# Designing a minibinder against a MarR family transcriptional regulator from Rhodospirillales

Target sequence: MKCAPTTLYAATASGTSPPVLRRSGGPDPRIRSPLVVPEFLPFRFGSIFSKMVFDSTRAPEIYEGLSLRAWRVLALLASYPDITNAEMSALFGMDTATVTRAVAELKSKGLITTNRDPSDRRRVQNRLTDAGAALHDRIAPARIARGRRYEACFTPEELTQLHRLLDKLSRHVDAIFIEEWREERRRAAV

Starting binder sequence: MRRKTREEIERDKYRAYARAYKLRRDDAKKELRKSSNESYRENLREAIRDYEDLIEAAEELLR

This is the structural model for those sequences.
């Protein structure tokens, strides 16, 4: 049946709520196709992400010499063991060069190993070593606590809906990209 | 140990996406078995359907 009603905030359903920036005189009059930055989701997500990345760099000693990209890969492998570089890129939107450099860093430090999947030799699986798992467990508590601080502005219902909406958007973006690849393939076949 | 062709690289990408979506679908199925909240359960069912569509679309690129 229908989901339980969302009582979080009716005003957030308005697609026409003006951002503060729209009351500051509007865009440069030479612009014929204005992009309304405060309403453009890619810029909004980029801004929030950038703020959180900056926060992550304020205490670099927490990461015990890992780059932030290597920490992200370490954490992903703790949650999704035995995935490949390409699967990490697909799951988390990390570009392949970034994943490759992070994996190389982790391997050079003895924190992960790679092995071919016995059921598909084309797949090179990444796996934490004991040292990698131990390092993850030293770093993760601080990151988990920080994540809860970011969530603290939400009710449990708001947080549930936020995750649902983020997941829905993520799947939709993937559907757009896959359809573009299918179109490219159809055009190449002619 | 030879270099992959452009076509092989693209096929590996499609396989990786199909596998990634299977992992996310299976995670949602595990959450569904653990949850008793009906609203959350319906969100998980929606996600599972979407991932099944994404899996099929990615596998079509391999055929």
């Amino acid at each position: 049946m229908k989901c339980a009603p969302t009582t979080l905030y009716a005003a957030t359903a308005s697609g026409t709520s003006p951002p503060v920036l729209r009351r500051s005189g509007g865009p440069d009059p030479r612009i014929r196709s204005p992009l309304v930055v405060p309403e453009f989701l890619p810029f909004r997500f980029g801004s929030i992400f950038s703020k959180m990345v900056f926060d992550s760099t304020r205490a670099p000693e927490i990461y015990e010499g890992l780059s932030l990209r290597a920490w992200r890969v370490l954490a992903l492998l703790a949650s999704y063991p035995d995935i490949t570089n390409a699967e990490m890129s697909a799951l988390f939107g990390m570009d392949t060069a970034t994943v490759t450099r992070a994996v190389a860093e982790l391997k050079s430090k003895g924190l992960i190993t790679t092995n071919r999947d016995p059921s598909d030799r084309r797949r090179v699986q990444n796996r934490l070593t004991d040292a990698g798992a131990a390092l993850h467990d030293r770093i993760a508590p601080a990151r988990i606590a920080r994540g809860r601080r970011y969530e603290a502005c939400f009710t449990p219902e708001e947080l549930t809906q936020l995750h649902r909406l983020l997941d829905k958007l993520s799947r939709h973006v993937d559907a757009i990209f896959i359809e573009e690849w299918r179109e490219e393939r159809r055009r190449a076949a002619v | 140990m030879r270099r992959k062709t452009r076509e092989e690289i693209e096929r590996d990408k499609y396989r990786a996406y199909a596998r990634a979506y299977k992992l996310r679908r299976d995670d949602a199925k595990k959450e569904l078995r653990k949850s008793s909240n009906e609203s959350y359960r319906e969100n998980l069912r929606e996600a599972i359907r979407d991932y099944e569509d994404l899996i099929e679309a990615a596998e079509e690129l391999l055929r």

All structures and binding effects described here are computed predictions, not measurements.

## 1. E10D+D27F+E31R+S39E

Of these four binder residues, only Asp27 has a steady contact, a hydrogen bond to the target's Tyr80. What, is this mutant's predicted effect on binding?

Neutral. Glu39 gains a hydrogen bond to the target's Gln161, while the Tyr80 bond and one from binder Tyr21 to target Asp174 disappear. Gains and losses may cancel, or these bonds may matter little. The starting design remains the incumbent, the best so far.

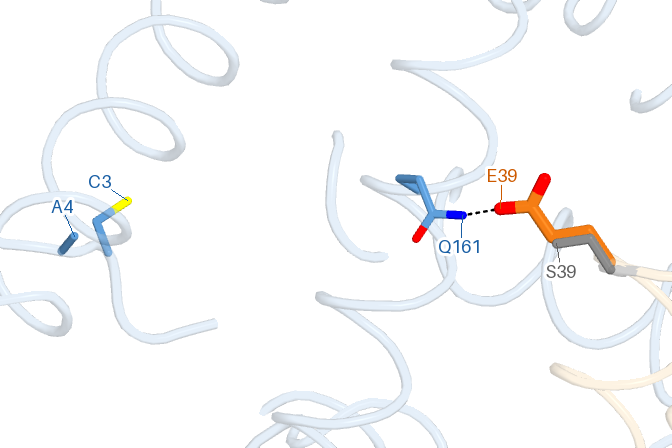
S39E near the target's Cys3, Ala4 and Gln161, with the old side chain gray, the new one orange and target residues blue. Dashes in these pictures mark polar contacts in a single prediction; the text follows the consensus of the predictions, so the two can differ.

## 2. R15I+R24I+E42Q+A58R

Arg15 rests against the target's Arg122, and Arg24 against its Leu91, also hydrogen-bonding to that residue's backbone. Glu42 has no steady partner, and Ala58 grazes target Ile178. Does this mutant bring stronger predicted binding than the incumbent?

No, predicted binding weakens greatly, and the mutations are dropped. The mutant has no reliable modelled position on the target, so contacts cannot explain the loss.

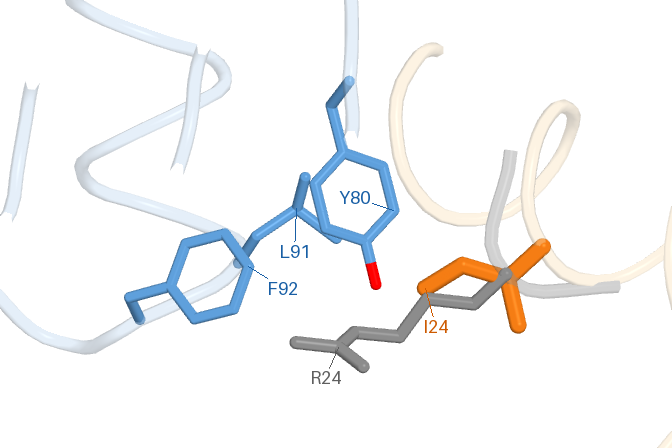
R24I with the target's Tyr80, Leu91 and Phe92.

## 3. R19Q+Y21H+L54E+A58E

Arg19 forms a salt bridge with the target's Glu87. Tyr21 and Leu54 flank target Asp174, with Ala58 just reaching Ile178. How is this mutant predicted to bind compared with the incumbent?

More weakly, so it is set aside. Gln19 still touches the target's Glu87 but cannot form the salt bridge, while His21 keeps the hydrogen bond to Asp174. Both new glutamates lie against target Ile178, where their charge is probably a poor match for a hydrophobic side chain.

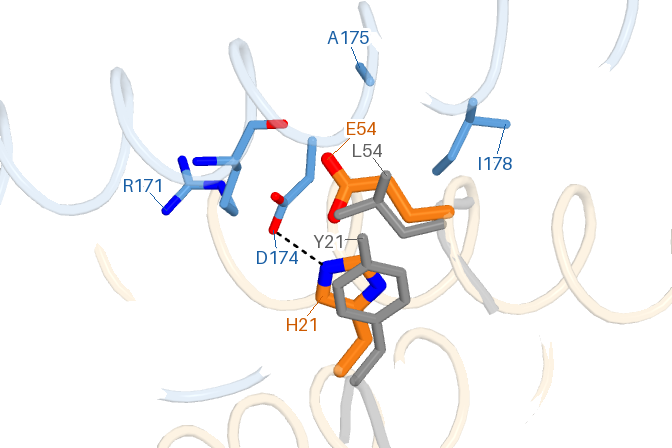
L54E and Y21H with the target's Arg171, Asp174, Ala175 and Ile178.

## 4. Y17W+A47Q+L61M

Tyr17 lies against the target's Ala90 and Trp181, Leu61 against its Trp181 and Arg182, and Ala47 brushes its Arg171. What is the predicted effect on binding?

Negative, and the incumbent stays. Trp17 additionally reaches the target's Asp174, Phe177 and Ile178, and Gln47 meets Arg171, so broader contact is not enough. Met61 leaves target Trp181 for Arg185, which may sacrifice useful hydrophobic packing.

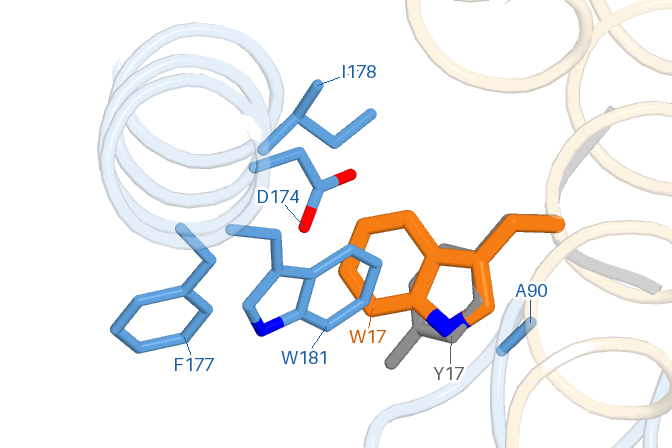
Y17W among the target's Ala90, Asp174, Phe177, Ile178 and Trp181.

## 5. R19P+R24H+D27S+A57L

Arg19, Arg24 and Asp27 make polar links to the target's Glu87, Leu91 backbone and Tyr80, respectively. Ala57 skims its Ile178 and Arg182. Is this mutant predicted to bind more strongly than the incumbent?

No, modelled binding weakens, and nothing carries forward. The binder shifts, and positions 19, 24 and 27 lose their contacts, although Leu57 settles against the target's Ile178, Glu179 and Arg182. Proline lacks a backbone NH and may disturb the binder's first helix.

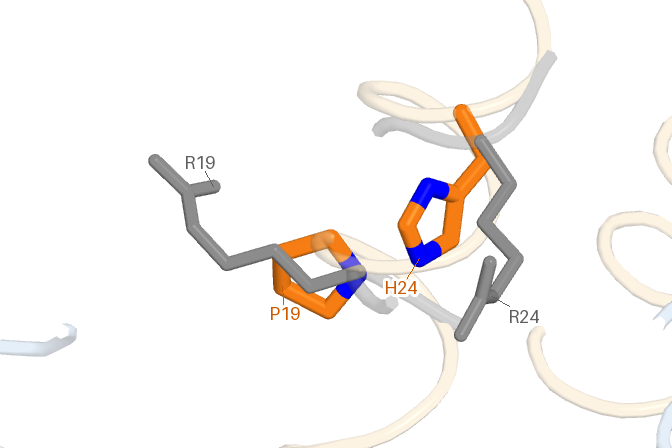
R19P and R24H, with the old binder laid onto the new pose and no target residue near enough to draw.

## 6. R63K

The binder's terminal Arg63 is linked to the target's Arg185 by a backbone hydrogen bond. How does this mutant's predicted binding compare with the incumbent's?

It is about the same, so the incumbent stands. Lys63 preserves both the charge and the bond. Elsewhere, binder Tyr21 loses its hydrogen bond to target Asp174, and binder Glu60 its salt bridge to Arg182, suggesting that neither is essential.

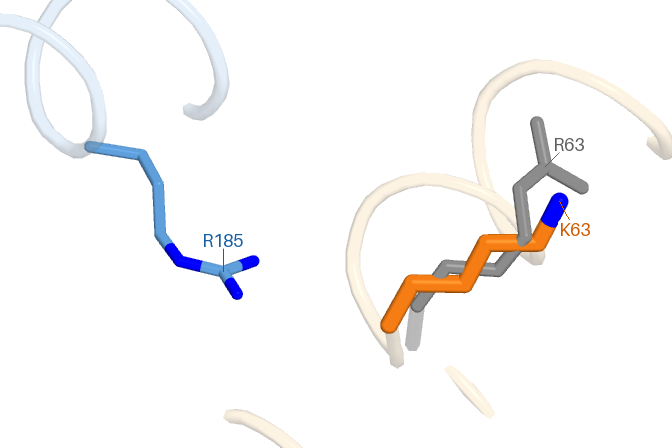
R63K beside the target's Arg185.

## 7. Y14W+R19Y+A57L+L61Y

Tyr14 and Leu61 both touch the target's Trp181, Arg19 pairs with its Glu87, and Ala57 sits at the edge of its Ile178 and Arg182. What verdict describes the predicted effect on binding?

Negative, so the mutant is discarded. Trp14 and Leu57 pack against the target's Ile178, but Tyr19 gives up the salt bridge. Binder Lys13, Tyr17 and the new Tyr61 all lose contact with target Trp181, perhaps because the larger side chains crowd that area.

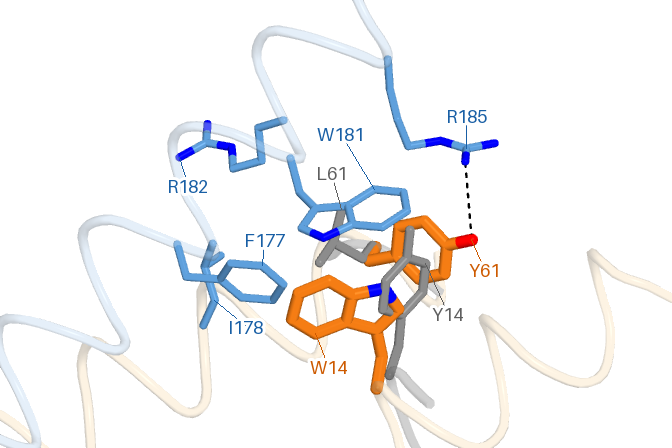
L61Y and Y14W with the target's Phe177, Ile178, Trp181, Arg182 and Arg185.

## 8. A16G+L23F+A47V+L62D

Ala16 nestles against the target's Ala86 and Glu87, and Leu23 against its Tyr80. Ala47 and Leu62 lightly touch target Arg171 and Arg185, respectively. Does this mutant strengthen predicted binding?

No, it is expected to bind more weakly and is not kept. Val47 meets the target's Arg171, but Phe23 leaves Tyr80 and Gly16 makes only faint contact. Losing alanine's methyl group plausibly loosens both the packing and the helix.

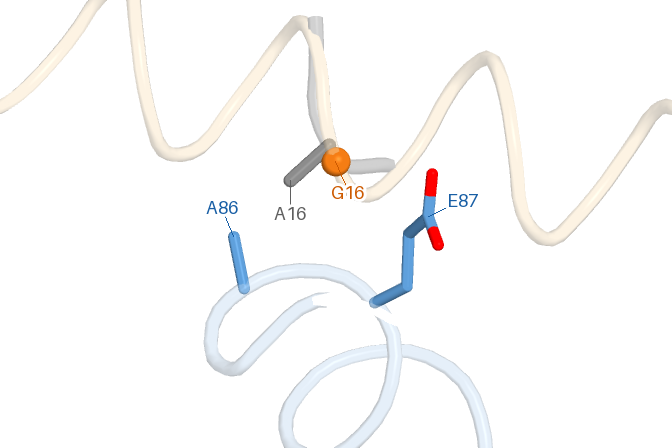
A16G opposite the target's Ala86 and Glu87.

## 9. A20V+R24K+A57G+R63A

Ala20 contacts the target's Ala90 and Leu91. Arg24 and Arg63 hydrogen-bond to target Leu91 and Arg185, respectively, while Ala57 is barely in contact. How is this mutant expected to bind relative to the incumbent?

More tightly, and it becomes the new incumbent. Val20 packs against the target's Glu87 and Leu91, while binder Tyr17 gains contact with Asp174 and binder Leu54 with Ile178. The hydrogen bonds from positions 24 and 63 vanish. Snugger packing may outweigh them, though no single mutation can be credited.

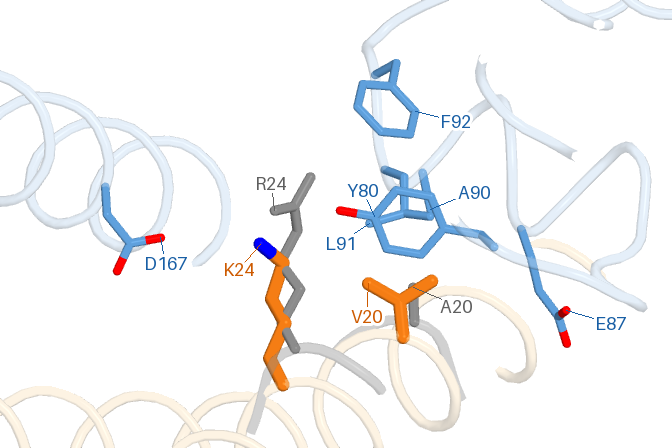
A20V and R24K near the target's Tyr80, Glu87, Ala90 and Leu91.

## 10. E46D+A58I+L61F

Glu46 forms a salt bridge with the target's Lys168, Ala58 grazes its Ile178, and Leu61 lies against its Trp181 and Arg182. What is the predicted effect on binding?

Negative, by a large margin, so the incumbent is unchanged. Asp46, shorter than glutamate, loses the salt bridge. Ile58 and Phe61 both pack against the target, but the binder shifts and its Lys13 and Tyr17 leave target Trp181. The added bulk may push the first helix away.

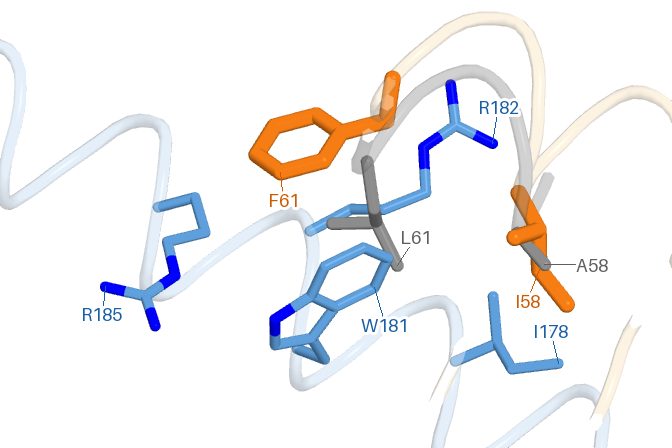
L61F and A58I with the target's Ile178, Trp181, Arg182 and Arg185.

## 11. Y21N

Tyr21 leans on the target's Asp174 and hydrogen-bonds to it. Does this mutant bring stronger predicted binding than the incumbent?

Yes, modelled binding strengthens, and Y21N is carried forward. Asn21 hardly reaches the target's Asp174, while binder Ala47 now rests on Arg171. These contacts do not clearly explain the gain, though a smaller side chain may let the binder settle more comfortably.

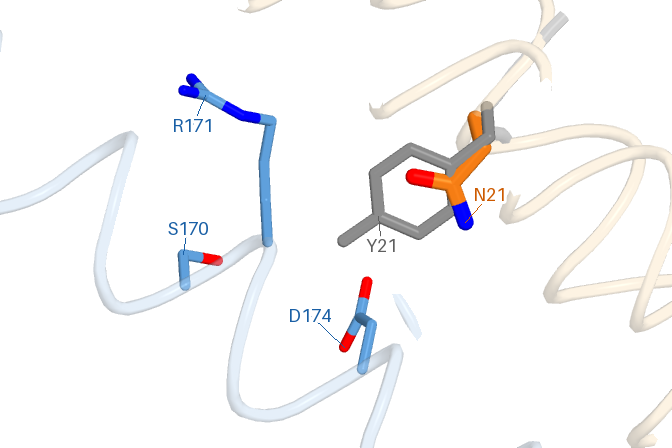
Y21N near the target's Ser170, Arg171 and Asp174.

## 12. A16M+Y17L+L61V

Ala16 faces the target's Ala86 and Glu87. Tyr17 spans its Ala90, Asp174 and Trp181, and Leu61 its Trp181, Arg182 and Arg185. How does predicted binding compare with the incumbent's?

It is much weaker, and the mutations are dropped. The binder shifts, with Met16 reaching the target's Tyr80, Ile83, Glu87 and Leu91. Leu17 retains only target Asp174 and Val61 only Trp181, which binder Lys13 and Tyr14 no longer touch. Methionine may be too long for its site, and the other replacements too small.

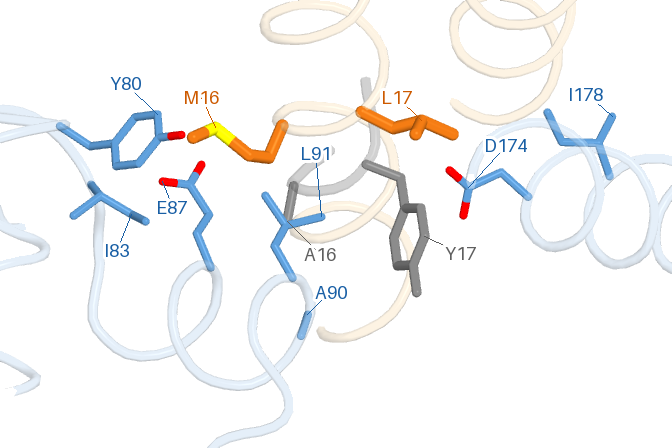
A16M and Y17L with target residues including Tyr80, Ile83, Glu87, Leu91 and Asp174.

## 13. D12E+L54N+A58V

Asp12 and Ala58 just brush the target's Ala86 and Ile178, respectively. Leu54 covers its Arg171, Asp174, Ala175 and Ile178. What is the predicted effect on binding?

Positive, and all three mutations join the incumbent. Glu12 packs against the target's Ala86 and Val58 against Ile178. Asn54 hydrogen-bonds to the backbone of target Arg171, and binder Asn21 now bonds to Asp174. Neutral amides and modestly larger side chains seem to suit these sites, but their separate contributions are unknown.

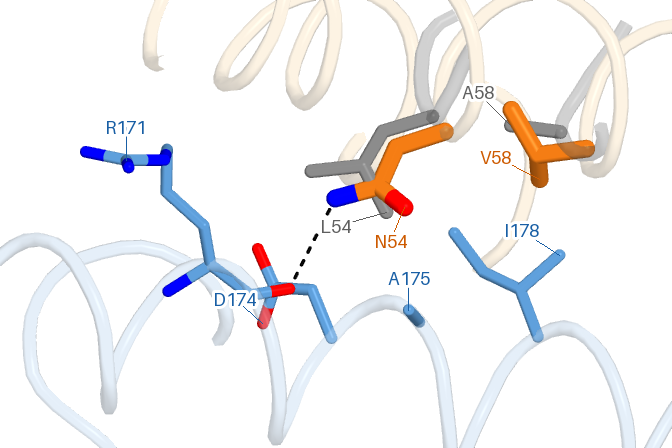
L54N and A58V along the target's Arg171, Asp174, Ala175 and Ile178.

## 14. Y14W+A16L+E60V

Tyr14 touches the target's Trp181, Ala16 sits against its Ala86 and Glu87, and Glu60 forms a salt bridge with its Arg182. Is predicted binding stronger than the incumbent's?

No, it is far weaker, and the incumbent stays. Trp14 extends to the target's Arg185 and Leu16 to Ala90, while Val60 loses the salt bridge. Binder Glu12, Arg15 and Tyr17 lose their respective contacts with target Ala86, Arg122 and Ala90, suggesting that Leu16 wedges the surfaces apart.

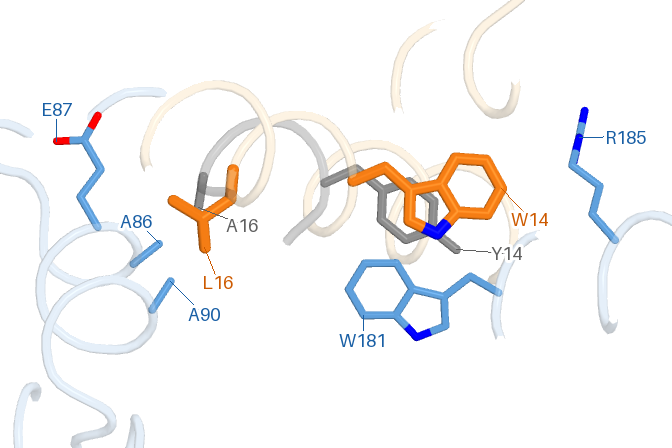
A16L and Y14W with the target's Ala86, Glu87, Ala90, Trp181 and Arg185.

## 15. Y51K

Tyr51 rests against the target's Arg171. How is this mutant predicted to bind compared with the incumbent?

More weakly, so tyrosine stays. Lys51 gains a salt bridge with the target's Asp167 but puts a positive charge next to Arg171. Repulsion and the loss of an aromatic surface probably outweigh the new pairing.

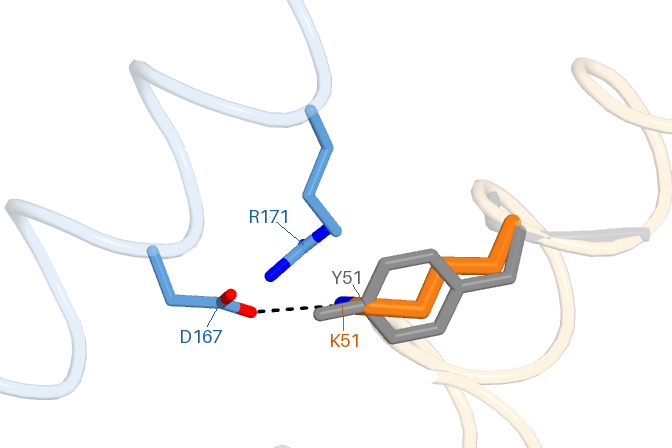
Y51K with the target's Asp167 and Arg171.

## What does this target want from a binder?

The best design is mutant 13, carrying D12E+A20V+Y21N+R24K+L54N+A57G+A58V+R63A. It has a confidently modelled interface and is predicted to bind far better than the starting design.

Final binder sequence: MRRKTREEIEREKYRAYARVNKLKRDDAKKELRKSSNESYRENLREAIRDYEDNIEGVEELLA

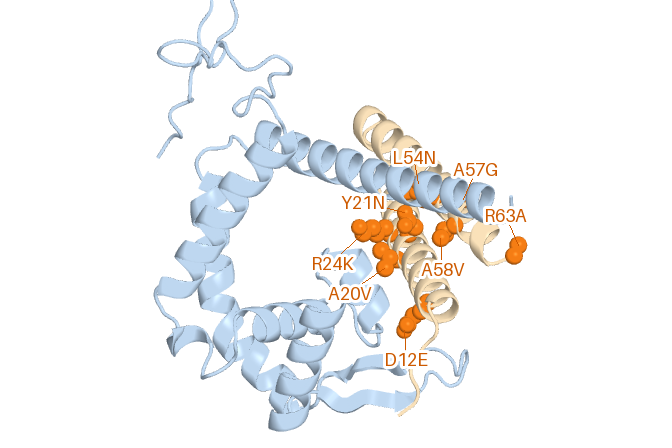
The final complex, with the target pale blue, the binder pale orange and side chains that differ from the start as orange spheres.

Most mutations were tested in groups, so these preferences are largely inferred. The predictions favor surrounding the target's Trp181 with binder Lys13, the aromatic Tyr14 and Tyr17, and the aliphatic Leu61. They favor a small alanine at 16 against target Ala86 and Glu87, and compact valines at 20 and 58 against Leu91 and Ile178.

Near the target's Arg171 and Asp174, they favor neutral asparagines at 21 and 54 and an aromatic Tyr51. Binder Arg19, Glu46 and Asp50 supply complementary charges for target Glu87, Lys168 and Arg171.

The predictions disfavor bulk or glycine at 16, larger rings at 14, 17 and 61, acidic residues against the target's Ile178, and lysine at 51. An extra contact seems to be worth little when it disturbs the packing around it.